Biochemist: A phenylalanine near the target's C-terminus sits ringed by binder side chains. The target is a Nif11 family protein from Aerosakkonema funiforme, and its sequence is: MSRESLEQFKEVLLKYTTLQERLKATADTESFVKLAVKLGEESGYSFTAEEVKEALQEETERLAKPPTIEDVVARFKIVVNYY

The starting design, a 94-residue minibinder, is: SNLFEEILFSRKDAPETPASRDFLRVLRAWQRGEGGTARRILAAFRRHRISSRKTRLLVRALQPFAPWPAYRRLINILRSVAERLAADEAAAAQ

In silico complex, binder last:
Amino acid sequence: MSRESLEQFKEVLLKYTTLQERLKATADTESFVKLAVKLGEESGYSFTAEEVKEALQEETERLAKPPTIEDVVARFKIVVNYY
Amino acid sequence: SNLFEEILFSRKDAPETPASRDFLRVLRAWQRGEGGTARRILAAFRRHRISSRKTRLLVRALQPFAPWPAYRRLINILRSVAERLAADEAAAAQ
């Protein structure tokens, strides 16, 4: 159970459009978090709702500040390495 | 809802690549006020074979930055780069 497990699950999400669409269809944060944990368990990953919430909170905090070019490159790296 | 994209793009440890180093170099030049940003990004993306699809995904991934005008301009530049790459890909498919 770890943030590393959640990071690995993100790679699974990149491969499977049906999982992406299920997560996008959720109406609120609680439903999203619950479904993410469930899909993670079904995919063999052991991360918790708290770990998902922490990841979302970290991104929200990053977005509350003016972005930097390093923030742009970080998103570029995700796109080119995993999509 | 952007929650899916927020969780996906919260990943911290994607590897650095020659493509990401070249992109950062162009962005540093852009931040300094140097011209030719669209041309420089297009050249870097052609050199590293970054597809139109990946470029459009980057545009989508950067939408949370759009409230800051400089980054909205950068997003628009990236849209034009994606269009040029799409034209390259269409030409190569002939």
């Amino acid at each position: 159970m770890s943030r590393e497990s959640l990071e690995q699950f993100k790679e699974v999400l990149l491969k499977y459009t049906t999982l992406q669409e299920r997560l996008k269809a959720t109406a609120d944060t609680e439903s999203f978090v619950k479904l993410a944990v469930k899909l993670g368990e079904e995919s063999g990953y052991s991360f918790t709702a708290e770990e998902v919430k922490e990841a979302l909170q970290e991104e929200t905090e990053r977005l509350a500040k003016p972005p930097t070019i390093e923030d742009v490159v970080a998103r570029f790296k995700i796109v080119v390495n995993y999509y | 809802s952007n929650l899916f994209e927020e969780i996906l793009f919260s990943r911290k440890d994607a590897p650095e690549t020659p493509a990401s180093r070249d992109f950062l170099r162009v962005l540093r030049a852009w931040q300094r006020g140097e011209g030719g940003t669209a041309r420089r990004i297009l050249a870097a993306f052609r050199r590293h074979r970054i597809s139109s699809r990946k470029t459009r995904l980057l545009v989508r991934a950067l939408q949370p930055f759009a409230p800051w005008p400089a980054y909205r301009r950068l997003i628009n530049i990236l849209r034009s780069v994606a269009e040029r790459l799409a034209a390259d890909e269409a030409a190569a498919a002939q």

Structural biologist: That is the target's Phe76. All structures here are computed, and whether a change strengthens or weakens binding is a prediction, never checked by measurement.

Biochemist: The first round is I7F, in binder helix 1, where Ile7 touches the target's Lys10, Phe32 and Leu56.

Structural biologist: It ranks about level with the start, which remains the current lead. The ring keeps a backbone hydrogen bond to Lys10 and trades Leu56 for the target's Leu6, Phe9, Leu13 and Val52. The contacts don't explain why this brings no gain.

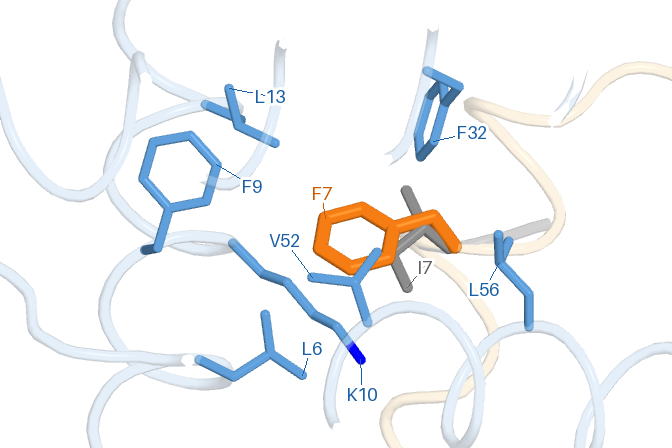
I7F beside target Phe9, Leu13 and Phe32, with the old side chain gray, the new one orange and target residues blue. The close-ups each come from a single predicted structure, whose polar contacts are dashed; the text counts only contacts that most of the models share.

Biochemist: What about P64V? Pro64, in helix 4, rests against the target's Leu63.

Structural biologist: The ranking hardly moves. Valine meets the same leucine, so proline's ring seems dispensable.

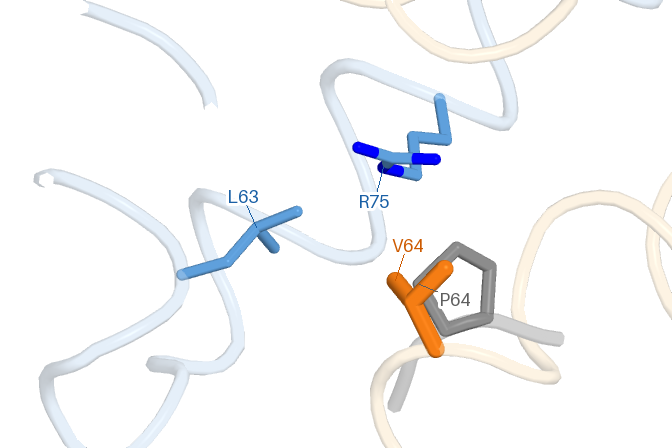
P64V with target Leu63 and Arg75.

Biochemist: And P64L, putting a longer side chain beside that leucine?

Structural biologist: Again no real change. It still reaches only Leu63, suggesting that extra bulk finds nothing to fill.

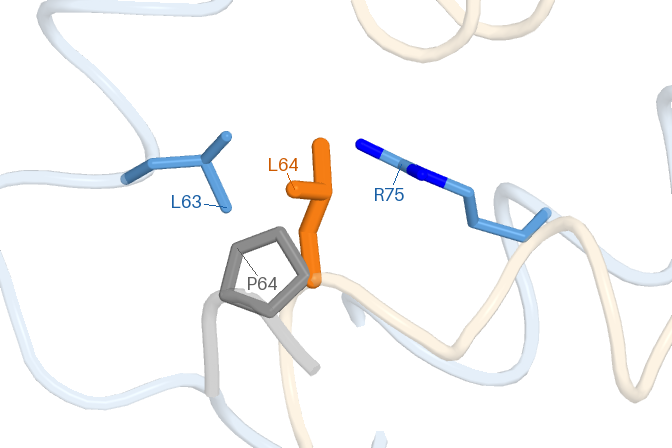
P64L with target Leu63 and Arg75.

Biochemist: Next is F4M/Q31M/I50V. Phe4 in helix 1 touches the target's Gln20, Leu23 and Lys24, Gln31 in helix 2 its Ile69, and Ile50 in a loop its Phe76.

Structural biologist: Together they are expected neither to help nor to hurt. All keep their partners, and flexible Met4 adds the target's Leu13 and Phe32. Individual effects could be cancelling.

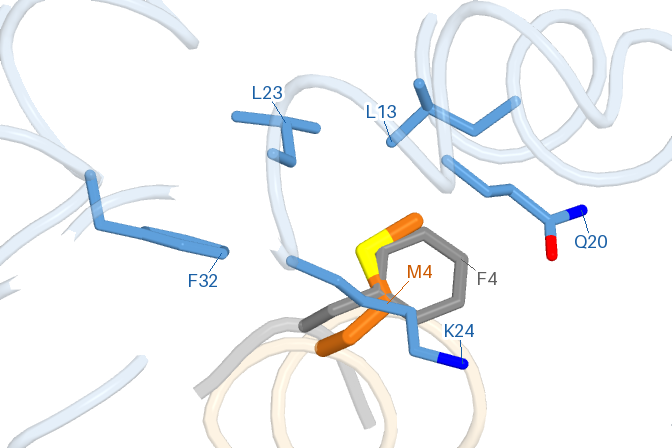
F4M with target Leu13, Gln20, Leu23, Lys24 and Phe32.

Biochemist: How does R28I fare? Arg28, in helix 2, leans on the target's Ile69.

Structural biologist: It ranks much the same. Isoleucine keeps that contact, which probably needs only a hydrocarbon surface.

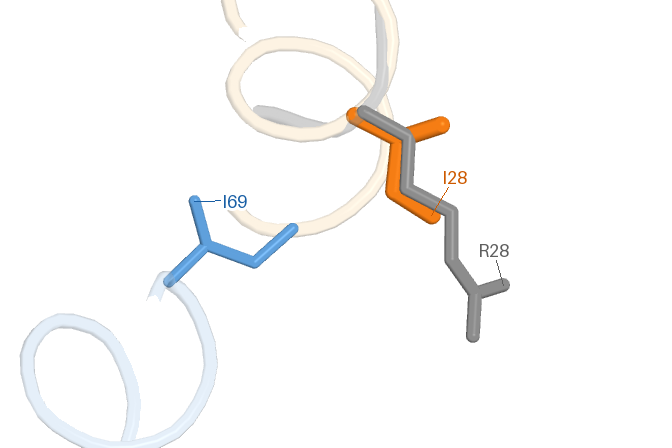
R28I with target Ile69.

Biochemist: F65A removes a helix 4 ring that lies against the target's Leu63, Pro67, Asp71, Val72 and Arg75.

Structural biologist: The ranking holds steady. Alanine retains only Pro67, and the binder's Ala61 loses its backbone hydrogen bond to Arg75. Why that costs so little is unclear.

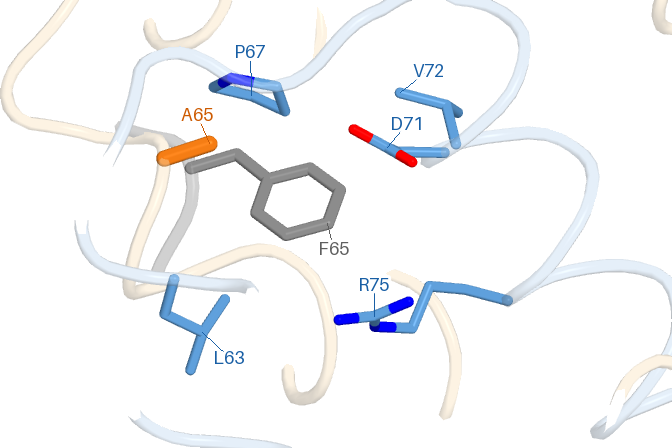
F65A with target Leu63, Pro67, Asp71, Val72 and Arg75.

Biochemist: And L62V, in the same helix? Leu62 meets the target's Val72 and Arg75.

Structural biologist: That is predicted to be neutral. Valine reaches both, so a shorter hydrophobic side chain apparently suffices. The start is still the current lead.

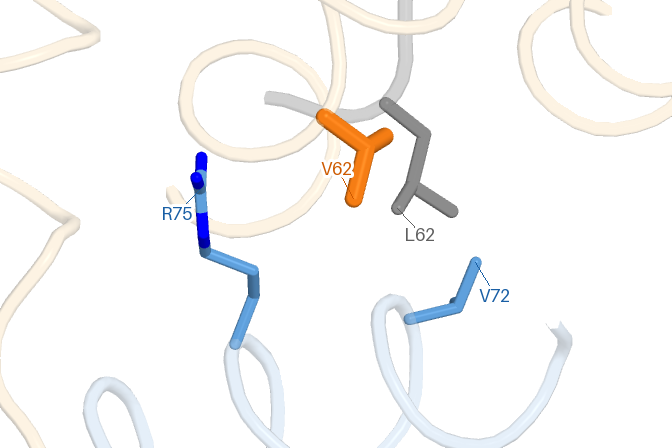
L62V with target Val72 and Arg75.

Biochemist: Then comes F9Y/K12F/D13S. Phe9, ending helix 1, touches the target's Arg75, Ile78 and Val79. In the following loop, Lys12 grazes the target's Glu7, and Asp13 has no stable partner.

Structural biologist: This ranks better and becomes the current lead. Tyr9 keeps Arg75 and Ile78, while Ser13 just brushes Glu7. Phe12 settles among the target's Lys10, Glu11, Leu14, Ile78 and Tyr82. Covering that partly hydrophobic patch may help, as may removing an acid near Glu7, but no substitution can be credited alone.

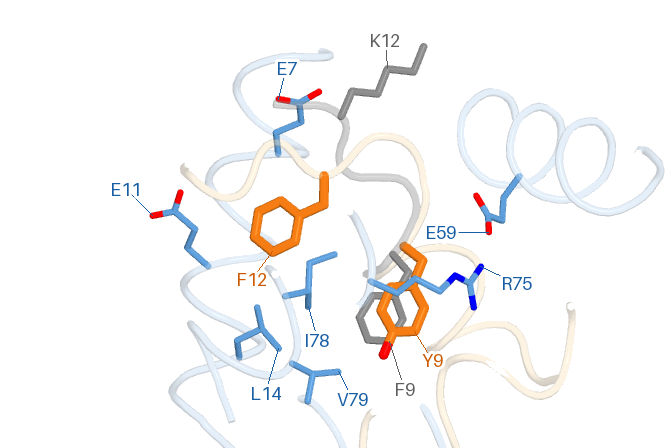
F9Y and K12F with target Glu11, Leu14, Arg75, Ile78 and Val79.

Biochemist: What of F23D/R28I/L58R? Phe23 in helix 2 contacts the target's Val72 and Phe76, Arg28 its Ile69, and Leu58 in helix 4 its Phe76.

Structural biologist: It ranks far worse and is dropped. No reliable bound arrangement emerges, so there are no new contacts to read. R28I alone was neutral earlier, which casts suspicion on the charges placed around Phe76, where shedding water would be costly.

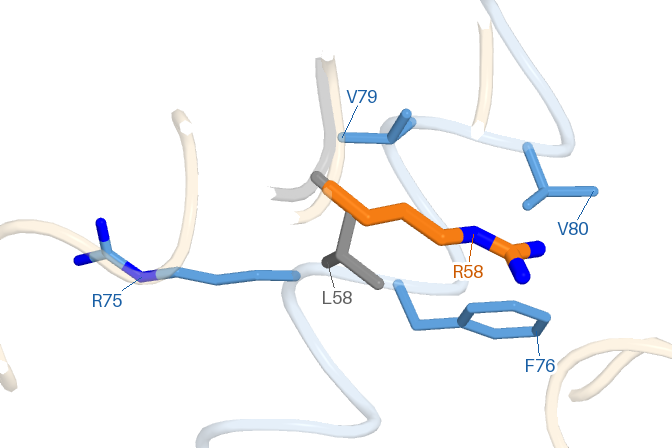
L58R laid onto the earlier design's pose, with target Arg75, Phe76, Val79 and Val80.

Biochemist: F65Y adds a hydroxyl to the ring between the target's Leu63, Pro67, Asp71, Val72 and Arg75.

Structural biologist: It ties, roughly, with the current lead, which stays. Tyrosine keeps those partners and hydrogen-bonds to Arg75, perhaps merely replacing a bond to water.

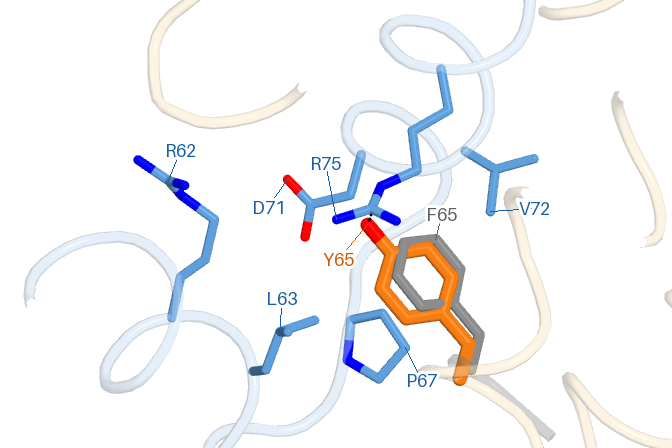
F65Y with target Leu63, Pro67, Asp71, Val72 and Arg75.

Biochemist: I7F now returns. In the current lead, Ile7 touches the target's Phe32, Ala55 and Leu56, and its backbone bonds to Lys10.

Structural biologist: This time it is expected to help, and is kept. The ring enters the same hydrophobic pocket, lined by the target's Leu6, Phe9, Leu13, Phe32 and Val52, and the binder's Arg11 gains a salt bridge to target Glu54. Since the ring's contacts match the first round's, the benefit plausibly depends on the nearby substitutions at 9, 12 and 13.

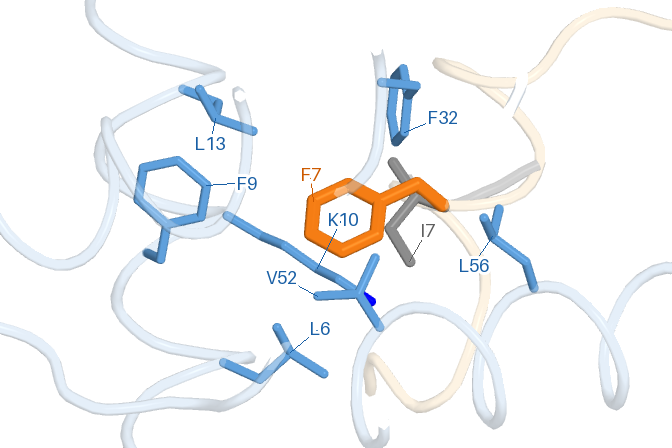
I7F with target Leu6, Phe9, Lys10, Leu13, Phe32 and Val52.

Biochemist: And F65L? Phe65 still spans the target's Leu63, Pro67, Asp71, Val72 and Arg75.

Structural biologist: Leucine ranks worse, so phenylalanine stays. Only the Pro67 contact survives. Yet alanine lost the same partners harmlessly in the starting design, so either the background matters or these contacts don't explain the decline.

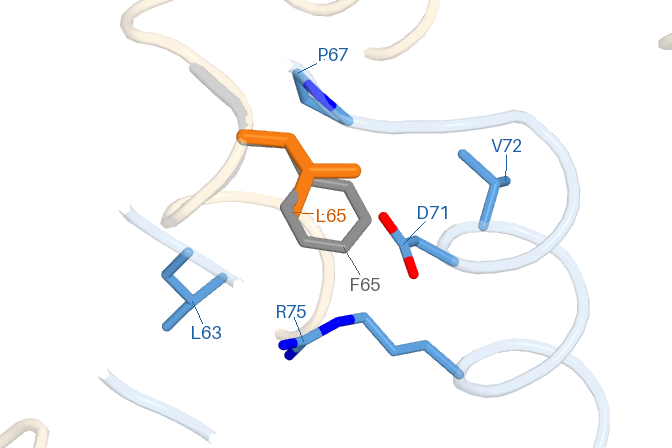
F65L with target Leu63, Pro67, Asp71, Val72 and Arg75.

Biochemist: What about L57I? Leu57, in helix 4, touches the target's Tyr83.

Structural biologist: The isomer ranks better and becomes the current lead. It keeps Tyr83 and recovers the target's Val79, which leucine touched at the start, while the binder's Ile50 returns to Phe76. Branching nearer the backbone probably fits this hydrophobic surface more snugly.

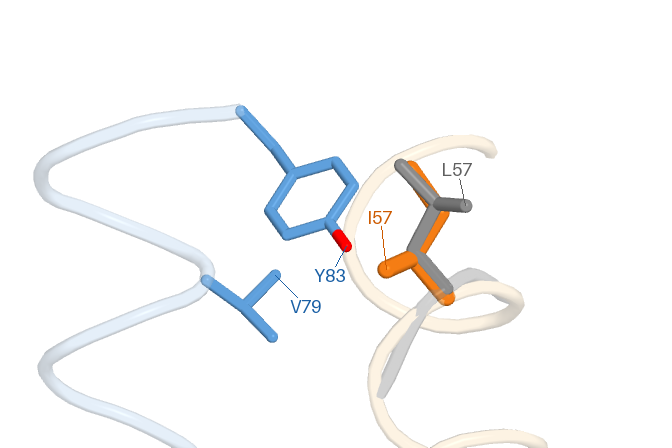
L57I with target Val79 and Tyr83.

Biochemist: W68V shrinks a loop residue lying along the target's Ala64, Lys65, Pro66 and Pro67.

Structural biologist: No appreciable change is predicted, and tryptophan stays. Valine touches just Pro67, suggesting the broader cover contributes little.

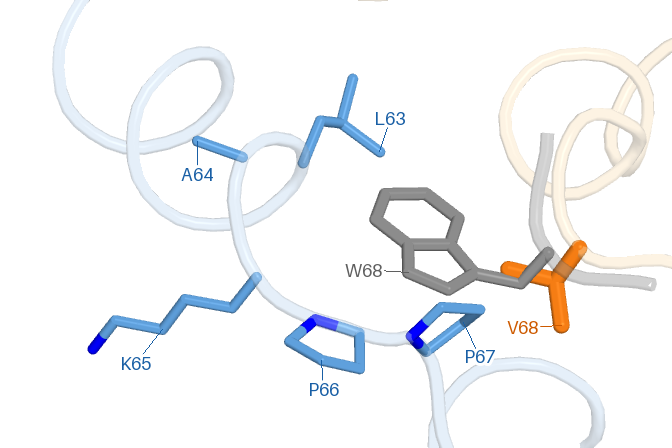
W68V with target Ala64, Lys65, Pro66 and Pro67.

Biochemist: And E6T, in helix 1? Glu6 contacts the target's Glu59 and Leu63 and hydrogen-bonds to its Thr60.

Structural biologist: It is expected to help, and is carried forward. Threonine gives up Thr60 and Leu63, stays beside Glu59 and gains the target's Leu56. Removing a negative charge next to Glu59 likely outweighs the lost bond.

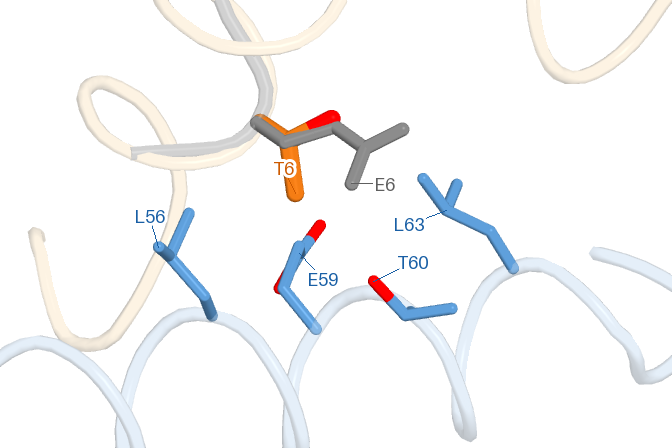
E6T with target Leu56, Glu59, Thr60 and Leu63.

Biochemist: Next is F4I/L58Q/L62F. Phe4 touches the target's Gln20, Leu23 and Lys24, Leu58 its Phe76, and Leu62 its Val72 and Arg75.

Structural biologist: The combination ranks worse and is discarded. Ile4 trades Gln20 for the target's Phe32. Gln58 bonds to Phe76's backbone and reaches target Val79, while Phe62 adds Phe76, and the binder's Leu74 loses Val72. A polar amide in hydrophobic surroundings or crowding by the new ring could be responsible, but neither is isolated.

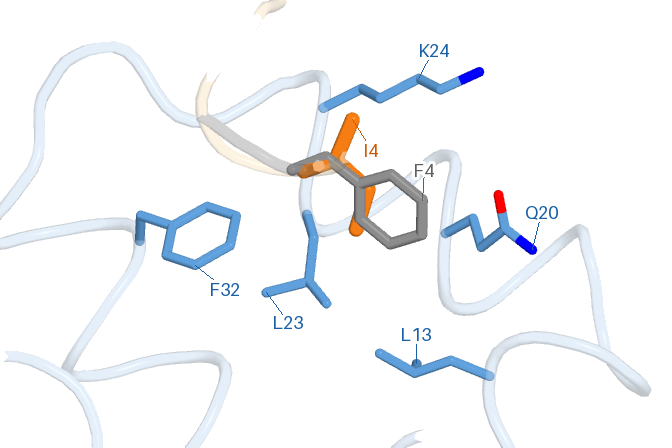
F4I with target Leu13, Gln20, Leu23, Lys24 and Phe32.

Biochemist: What does S10F do? Ser10, in the loop after helix 1, touches the target's Ala55 and Glu59 and bonds to its Lys10 through both side chain and backbone.

Structural biologist: That substitution is expected to hurt, so serine stays. The ring adds the target's Arg3 and Glu58, but the side-chain bond to Lys10 disappears, as does the salt bridge from binder Arg11 to Glu54. These charged surroundings seem to suit a small hydroxyl better.

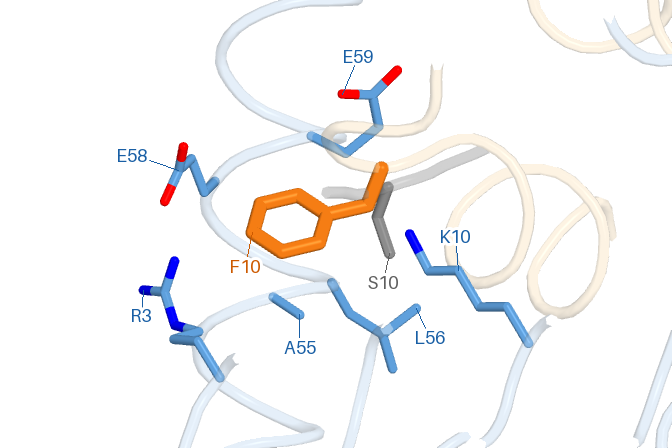
S10F with target Arg3, Lys10, Ala55, Glu58 and Glu59.

Biochemist: Which design is best overall?

Structural biologist: The one carrying E6T/I7F/F9Y/K12F/D13S/L57I. It ranks far better than the start, with a confidently predicted interface, and reads: SNLFETFLYSRFSAPETPASRDFLRVLRAWQRGEGGTARRILAAFRRHRISSRKTRILVRALQPFAPWPAYRRLINILRSVAERLAADEAAAAQ

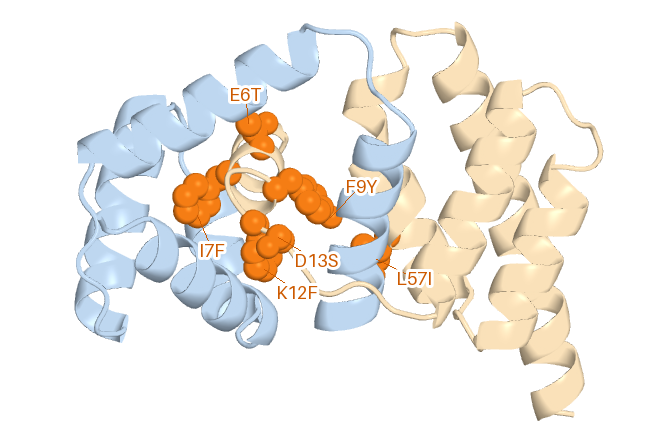
The final complex, with the target pale blue, the binder pale orange and side chains that differ from the start as orange spheres.

Biochemist: So what does this target want from a binder?

Structural biologist: The predictions favor hydrophobic cover in two regions. Around the target's Val72, Phe76 and Val79, that means binder Phe23, Leu58 and Leu62, with isoleucine at 57. In the target's Phe32 pocket, it means phenylalanine at binder position 7, accompanied by Tyr9, Phe12 and Ser13, a set that lays an aromatic ring against the target's Leu14 and Tyr82.

They also favor small, uncharged hydroxyl residues at binder positions 6 and 10, near the target's Glu59 and Lys10. Binder positions 28, 64 and 68 look tolerant, while an aromatic ring is the safer choice at 65. They argue against an acid at 6, a bulky ring at 10 and, less certainly because those substitutions came in groups, charged or polar side chains around the target's Phe76.